User: My target is a STAS domain-containing protein from an unclassified Amycolatopsis: MPSHENASAGSSADDSLVVARRHIDGVTVLTVTGEVDLLTVADFTAALGSVPPGPLALDLTGVTFLDSSGINAILRASGKVEAAGDRLLVIADIADETDTVGRPLRLSGADELLTFAPSVTAALARLR

My starting antibody Fv is: VH: EVKLHQSGAELVNPGASVKISCKAPGYDFGDDFTEWVKQRPGHGLEWIGEIITALDRTNYNEKFKDKATFTADTSSNTAYMQLSSLTSDDSAVYYCAKLAFAYWGQGTTVTVSS VL: DIELTQSPSSMYASLGERVTITCKASQDISRWLNWFQQKPGKSPKTLIYHASKLLDGVPSRFSGSGSGQDYSLIISSLEFEDMGIYYCLQGYDYPFTFGGGTKLELK

Structure prediction before any mutation:
């Protein structure tokens, strides 16, 4: 069980996932470090669920592994944000065919449902 | 121990079709990836393909694209694989798997007889 | 297609022995490799995912290692319940593919 039920940012029990939350200019920024997989996806999902209503920037540049469970959590979060009338932007290098985040997103086709920015700064400029 | 529950064994005639179900009770995987695998003695394990319900997307191993059809019912949290035009080569145990193959169903034995 | 070559194809081992099973990929698969065990008449049970991560409920005597093309499953001290067939699986690129298996039998 995650130990951070009241925290706005979560971390995994084994140091494989850290999620930091910031609020900048009306945008929530989640910065994710480590591995997003079946062992950590519960913590990742809880962090996504704790985000207040509004635009979301999801910074995945520190992610070192992303499996199908993590992809599904991102897609569910994107659908929820968009259903509320807000936007989610993912910070990841989708163009690099070897990127540890971009490649699984492209291979599964999930990239076709997501919108990307090259940096947090670029995401904030587009979400405000 | 995650339990993926598959439908029961099938004994069918050549040329028939079967539909195998895969359900993950206690967890909503309606939008999740579902993998399908064939196992025959002497032929090892073969990936048939996957369905990604959230993307309305299927990816088939080219070997099985004319044999298998994947569907899903999100309201019942169940994925399906239909096998068509069955021959003796289709007699096998068929598995579903989820979460990057971390969890497997119990298997569905299909036996094609005359 | 990415080929996975398991070695050995079969082996005998004694209780308490350290067992190593290898899986070699035909290309770099970036640690997208699972190990699973299958006993006769049973469904597969995944032991290791992402090359080295132990799934919950799997005994700590199991471990995995490797990167690039070369991967290993290690049983530090063999127990009777560890008899069965062990498979590797790559999820790096389509079509996903399996190793040929390693049958582990009690000596």
């Amino acid at each position: 069980m995650p130990s951070h039920e009241n925290a706005s940012a979560g971390s995994s029990a084994d140091d494989s996932l850290v999620v930091a939350r910031r609020h900048i200019d009306g945008v929530t920024v989640l910065t994710v470090t480590g591995e997003v997989d079946l062992l950590t996806v519960a913590d990742f999902t809880a962090a996504l669920g704790s985000v207040p209503p509004g635009p979301l920037a999801l910074d995945l540049t520190g992610v070192t592994f992303l499996d199908s469970s993590g992809i599904n959590a991102i897609l569910r979060a994107s659908g929820k944000v968009e259903a509320a009338g807000d936007r989610l932007l993912v910070i990841a290098d989708i163009a690099d065919e070897t990127d540890t985040v971009g490649r699984p997103l492209r291979l599964s086709g999930a990239d076709e449902l997501l919108t990307f920015a090259p940096s947090v700064t670029a995401a904030l400029a587009r979400l405000r | 121990e995650v339990k993926l529950h598959q439908s029961g064994a099938e004994l069918v005639n050549p040329g028939a079709s079967v539909k195998i179900s895969c359900k993950a009770p206690g967890y909503d995987f309606g939008d999740d990836f579902t993998e399908w695998v064939k196992q025959r003695p002497g032929h090892g394990l073969e990936w048939i393909g996957e369905i990604i319900t959230a993307l309305d997307r299927t990816n088939y191993n080219e070997k099985f694209k004319d044999k298998a059809t994947f569907t899903a019912d999100t309201s019942s949290n169940t994925a399906y694989m239909q096998l068509s035009s069955l021959t003796s080569d289709d007699s096998a145990v068929y598995y579903c798997a989820k979460l990057a193959f971390a969890y497997w169903g119990q298997g569905t034995t299909v036996t094609v007889s005359s | 297609d990415i080929e996975l070559t398991q070695s050995p194809s079969s082996m005998y081992a004694s209780l308490g022995e350290r067992v190593t099973i290898t899986c070699k990929a035909s290309q770099d698969i970036s640690r997208w490799l699972n190990w699973f065990q299958q006993k006769p008449g049973k469904s597969p049970k995944t032991l290791i995912y992402h090359a080295s991560k132990l799934l919950d409920g799997v005994p700590s005597r199991f471990s995995g290692s490797g990167s690039g093309q070369d991967y290993s499953l290690i049983i530090s001290s063999l127990e009777f319940e560890d008899m069965g067939i062990y498979y590797c699986l790559q999820g790096y690129d389509y079509p996903f593919t399996f190793g040929g298996g390693t049958k582990l039998e009690l000596k």

How does it sit?

Expert: Every structure and binding outcome here is computed, not measured. Numbering is sequential along each chain; antibody residues carry VH or VL, and the rest are the target's.

VH lies against the target's helices, with VH Asp32 meeting Asn72 and Arg76, VH Leu55 touching Leu75 and Leu113, and VH Arg57 pairing with Glu112. VL covers the loops around Leu38 and Phe65, with salt bridges from VL Lys53 to Glu35 and Asp37, and from VL Asp93 to Arg103.

User: Does the first trial, VH D32Q with VL Y92N, gain affinity?

Expert: No, predicted affinity falls sharply. In CDR-H1, neutral VH Gln32 loses the Arg76 salt bridge and only grazes Asn72. In CDR-L3, VL Asn92 keeps its backbone hydrogen bond to Arg103 but stops packing there. Either loss could matter.

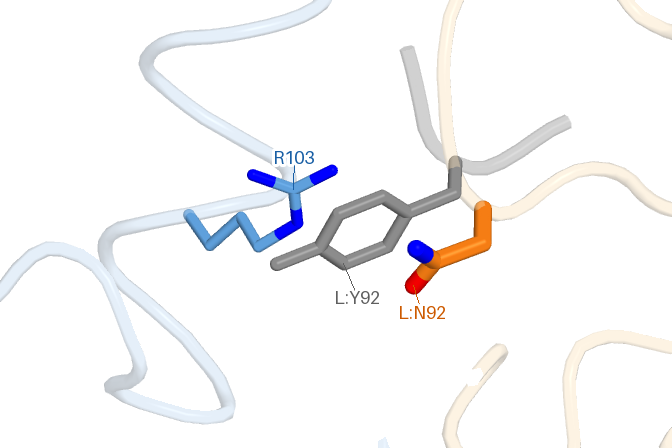
VL Y92N beside Arg103, with the old side chain gray, the new one orange and target residues blue. Only one of the repeated predictions is pictured each time, with dashes for its possible hydrogen bonds; only those that persist from model to model count as bonds in the text.

User: Are VH R57V and VH Y103F likely to make the binder stickier?

Expert: No, it is predicted to be far less sticky, with no reliable pose. Valine cannot reproduce the side-chain bonds of VH Arg57 in CDR-H2, while VH Tyr103 only brushes Leu38. That suggests position 57, without isolating it.

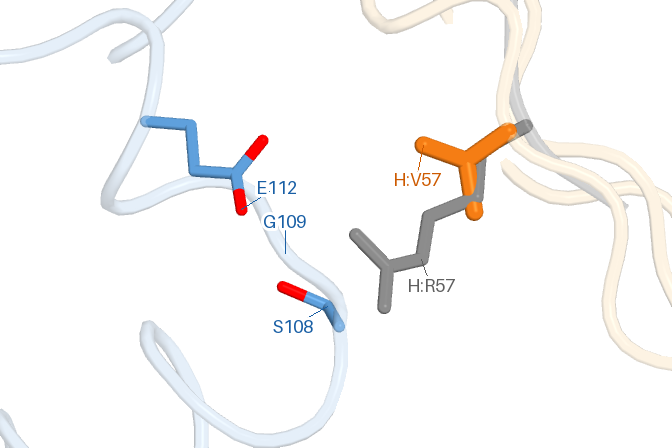
VH R57V near Ser108, Gly109 and Glu112.

User: Can I order VH A54L without losing binding?

Expert: Yes, predicted binding improves, making this the incumbent. The CDR-H2 alanine hardly reaches Leu75 and Leu113, whereas leucine packs against Leu75 and Arg76. The longer nonpolar side chain probably fills spare room beside the helix.

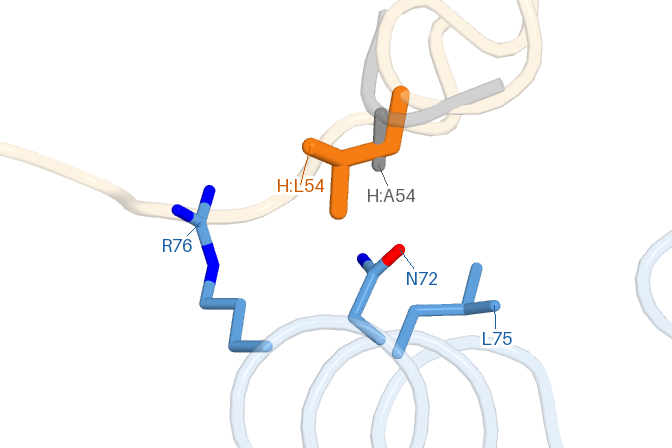
VH A54L near Asn72, Leu75 and Arg76.

User: What is the expected effect of adding VH F29L and VL W32F?

Expert: They are expected to enhance binding, and both carry forward. VH residue 29 has no lasting target contact either way. In CDR-L1, the smaller ring of VL Phe32 keeps Phe65 and Asp67 and adds Leu66. VH Asp32 also gains contact with Asn72, and VH Leu99 with Leu38. The interface may settle better, though neither mutation can take sole credit.

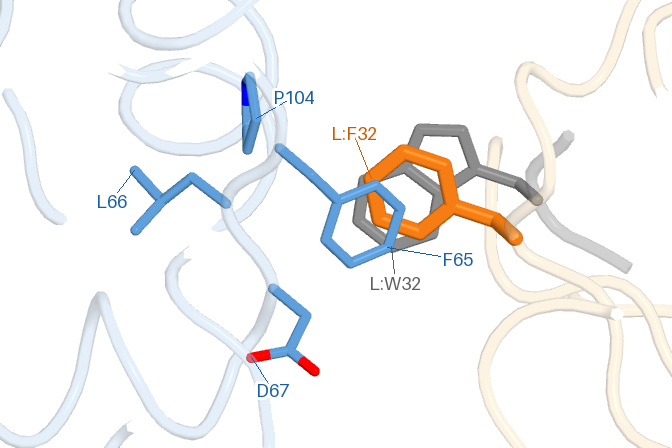
VL W32F near Phe65, Leu66 and Asp67.

User: Does VH L54F help or hurt?

Expert: It hurts predicted binding. Phenylalanine keeps Leu75 and Arg76 and adds Leu113, while VH Gly30 loses a backbone hydrogen bond to Asn72. The rigid ring may fit less comfortably than leucine despite touching more.

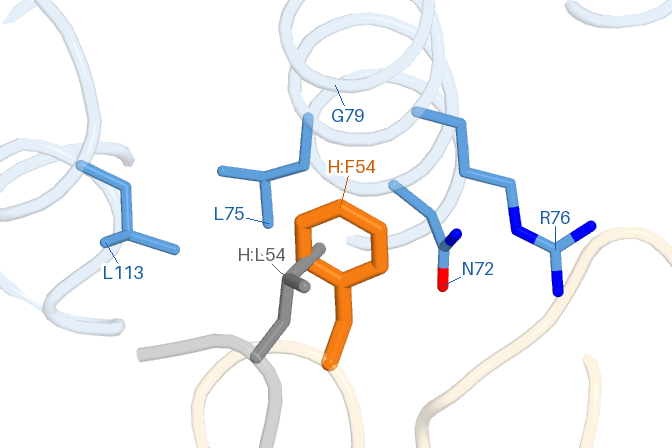
VH L54F near Leu75, Arg76 and Leu113.

User: Relative to the incumbent, would VL D93E raise or lower binding?

Expert: Lower it, according to the prediction. The CDR-L3 salt bridge to Arg103 survives, although neighboring VL Tyr92 loses a hydrogen bond to that arginine. The contacts leave the cause uncertain; aspartate's shorter reach may simply suit the spacing.

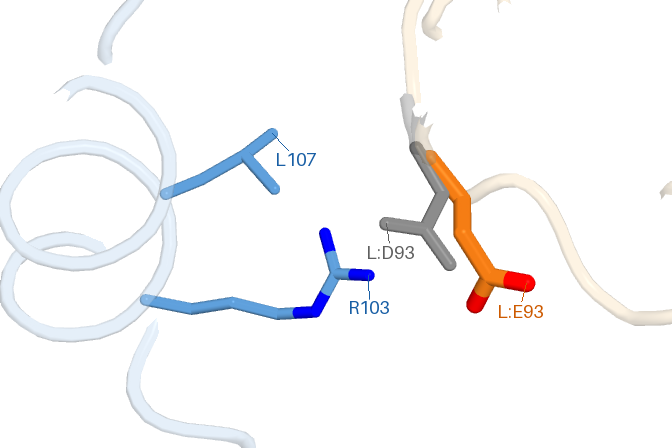
VL D93E near Arg103 and Leu107.

User: Do VH R57K and VL Y92F together gain affinity?

Expert: No, predicted affinity is about unchanged, so the incumbent stays. VH Lys57 gives up the Glu112 salt bridge and the hydrogen bond to Ser108's backbone, only skimming that region. VL Phe92 loses a hydrogen bond to Arg103 but retains its packing and backbone bond. The lost bonds apparently contribute little overall.

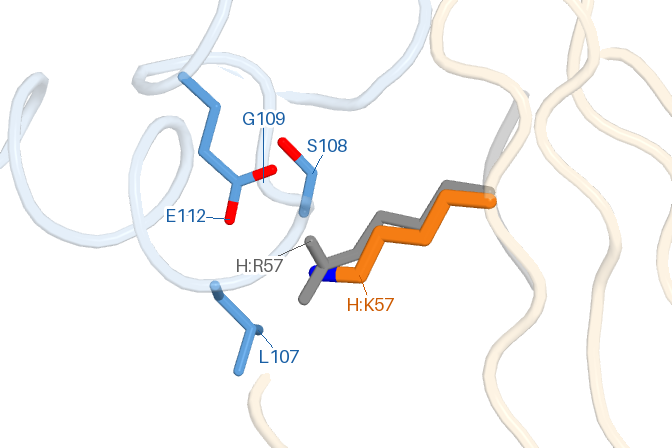
VH R57K near Ser108, Gly109 and Glu112.

User: Would VH I52F with VH A100G make it stickier?

Expert: No, it is modelled as much less sticky. VH Ile52 just grazes Ser108, while phenylalanine packs against Leu75. In CDR-H3, glycine loses alanine's faint touch on Asp67. VH Gly30 and VH Phe33 lose contacts with Asn72, and VH Leu55 with Ala110. The ring may crowd its neighbors, or glycine may loosen its loop.

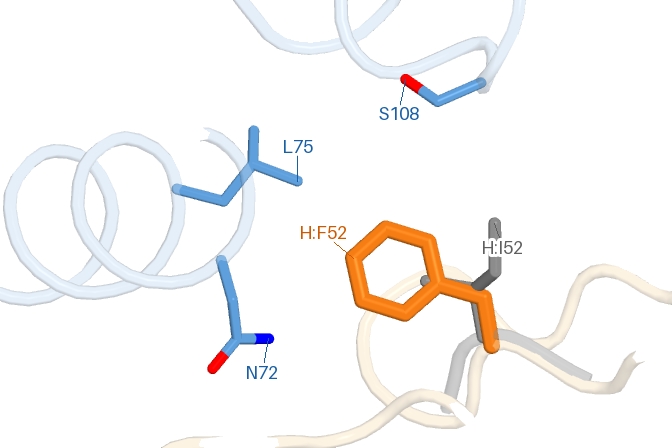
VH I52F near Asn72, Leu75 and Ser108.

User: Can I order VH D32Y with VL Y94W and keep binding?

Expert: No, predicted binding drops steeply. VH Tyr32 packs against Asn72, Leu75 and Arg76, but forfeits the salt bridge and aspartate's side-chain hydrogen bond. VL Trp94 rests on Leu107 as the tyrosine does. Extra packing seems a poor substitute for the acid, although the bulkier tryptophan may share the blame.

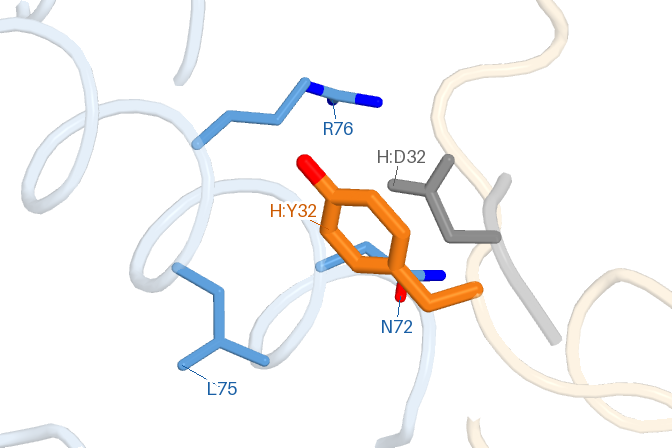
VH D32Y near Asn72, Leu75 and Arg76.

User: What should I expect from VL F32E with VL K53M?

Expert: Greatly diminished binding in the model, and a shifted pose. VL Glu32 keeps only Phe65 and brings negative charge toward Asp67. In CDR-L2, VL Met53 packs against Asp37 and Leu39 but loses both salt bridges, and VL His50 lets go of Glu35 and Asp37. Both mutations plausibly clash with the needs of this acidic surface.

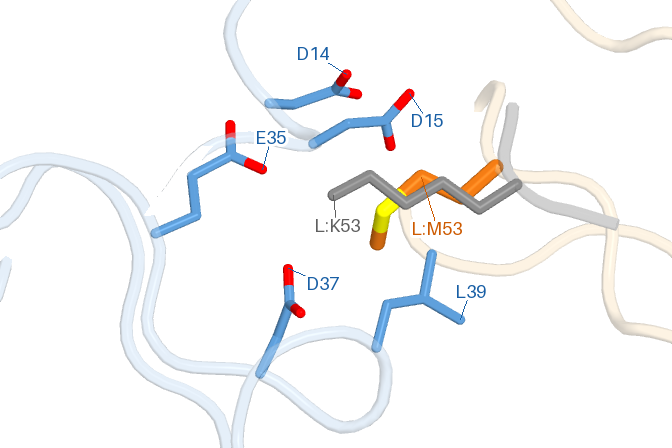
VL K53M near Glu35, Asp37 and Leu39.

User: Does VL Y92F alone help or hurt?

Expert: Neither, in the prediction, so it is not kept. Removing the hydroxyl costs a hydrogen bond to Arg103, while the ring packing and backbone bond remain. The hydroxyl therefore looks dispensable, and that lost bond is an unlikely explanation for the VL D93E result.

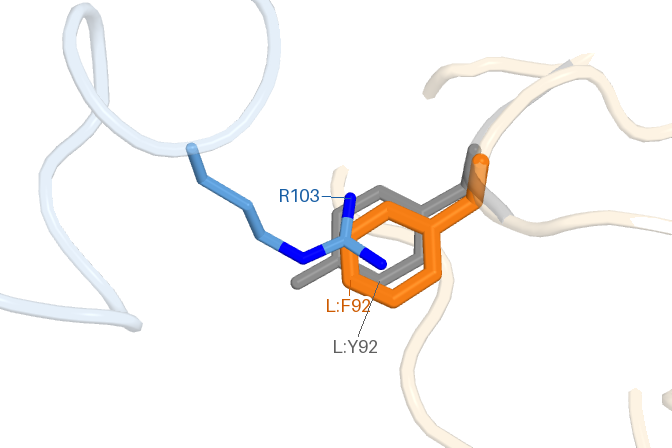
VL Y92F beside Arg103.

User: Would VH R57K alone raise or lower binding?

Expert: Neither; predicted binding stays near the incumbent's, and arginine remains. Lysine here keeps the hydrogen bond to Ser108's backbone but loses the packing on Ser108 and Gly109 and the Glu112 salt bridge. A long, positive side chain seems sufficient without that bridge.

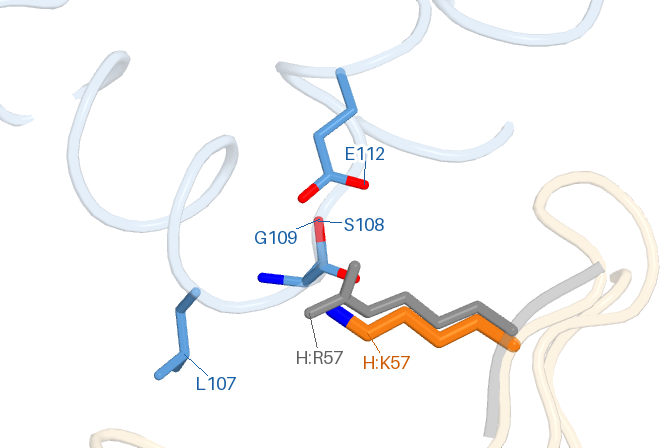
VH R57K near Ser108, Gly109 and Glu112.

User: Is VH L54W with VL Y49L a gain in affinity?

Expert: No, predicted affinity is far lower, and no dependable pose emerges. Tryptophan may be too large beside Leu75 and Arg76, consistent with the phenylalanine trial. The other mutation removes a framework ring that lies against Asp37 and Leu38, so either could be responsible.

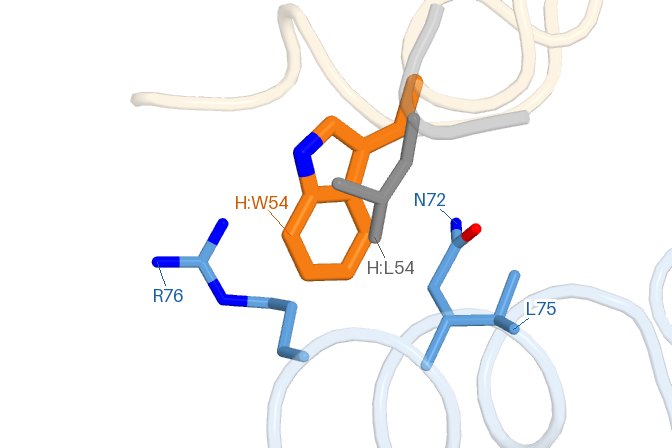
VH L54W near Asn72, Leu75 and Arg76.

User: Are VL K53R and VL L55F likely to make it stickier?

Expert: Yes, it is predicted to be stickier, and this becomes the incumbent. VL Arg53 keeps both salt bridges and the Leu39 contact, and adds packing on Asp37. VL Phe55, like the leucine, hardly touches Leu38. Arginine's broad charged group may suit the paired acids, but its effect is not isolated. The gain comes despite lost contacts, including the VH Gly30 bond to Asn72, which thus looks nonessential.

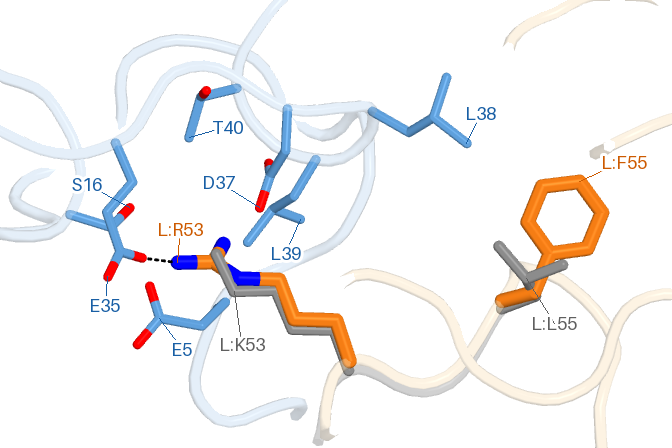
VL K53R and VL L55F near Glu35, Asp37, Leu38 and Leu39.

User: Can I order VH D32L with VL Y49V without losing binding?

Expert: No, expect a large drop. VH Leu32 still touches Asn72 but loses its hydrogen bonds and the Arg76 salt bridge, and a new bridge from VH Asp31 does not rescue the design. VL Val49 keeps Leu38 and Leu39 but loses tyrosine's hydrogen bond to the Leu39 backbone. Both polar losses may contribute.

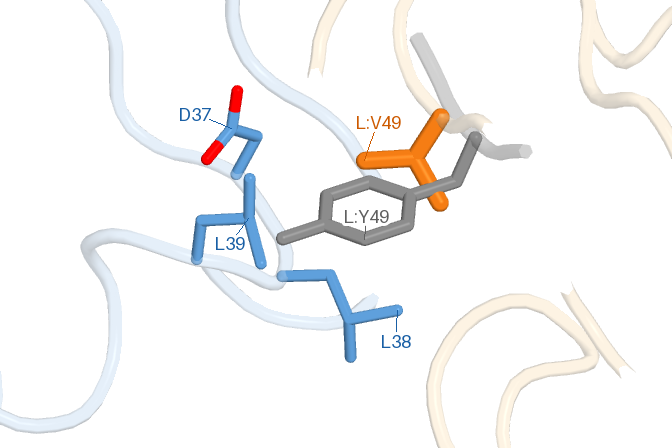
VL Y49V near Asp37, Leu38 and Leu39.

User: Which design comes out best?

Expert: The one carrying VH F29L, VH A54L, VL W32F, VL K53R and VL L55F. It has a confidently modelled interface and is predicted to bind far better than the start.

Its sequence is: VH: EVKLHQSGAELVNPGASVKISCKAPGYDLGDDFTEWVKQRPGHGLEWIGEIITLLDRTNYNEKFKDKATFTADTSSNTAYMQLSSLTSDDSAVYYCAKLAFAYWGQGTTVTVSS VL: DIELTQSPSSMYASLGERVTITCKASQDISRFLNWFQQKPGKSPKTLIYHASRLFDGVPSRFSGSGSGQDYSLIISSLEFEDMGIYYCLQGYDYPFTFGGGTKLELK

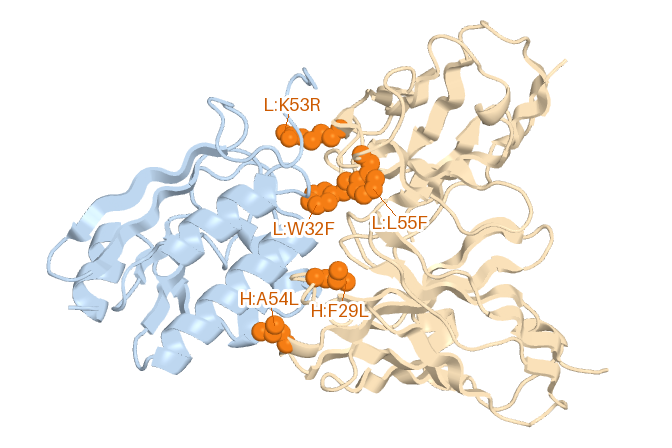
The final complex, with the target pale blue, the binder pale orange and the changed side chains as orange spheres.

User: What does this target want from a binder?

Expert: Along the helices, the predictions favor VH Asp32 against Asn72 and Arg76, medium-sized nonpolar VH Leu54 beside VH Leu55 at Leu75, and arginine or lysine at VH 57. Across the loops, they favor VL Phe32 over Phe65, VL Tyr49 at Leu38 and Leu39, and positive VL Arg53 facing Glu35 and Asp37. Arg103 suits an aromatic ring at VL 92 and aspartate at VL 93.

They argue against rings at VH 54 and glutamate at VL 93. More tentatively, since these mutations come in pairs, avoid removing the charge at VH 32, VH 57 or VL 53, shrinking VL Tyr49, enlarging VH Ile52, or placing an acid at VL 32.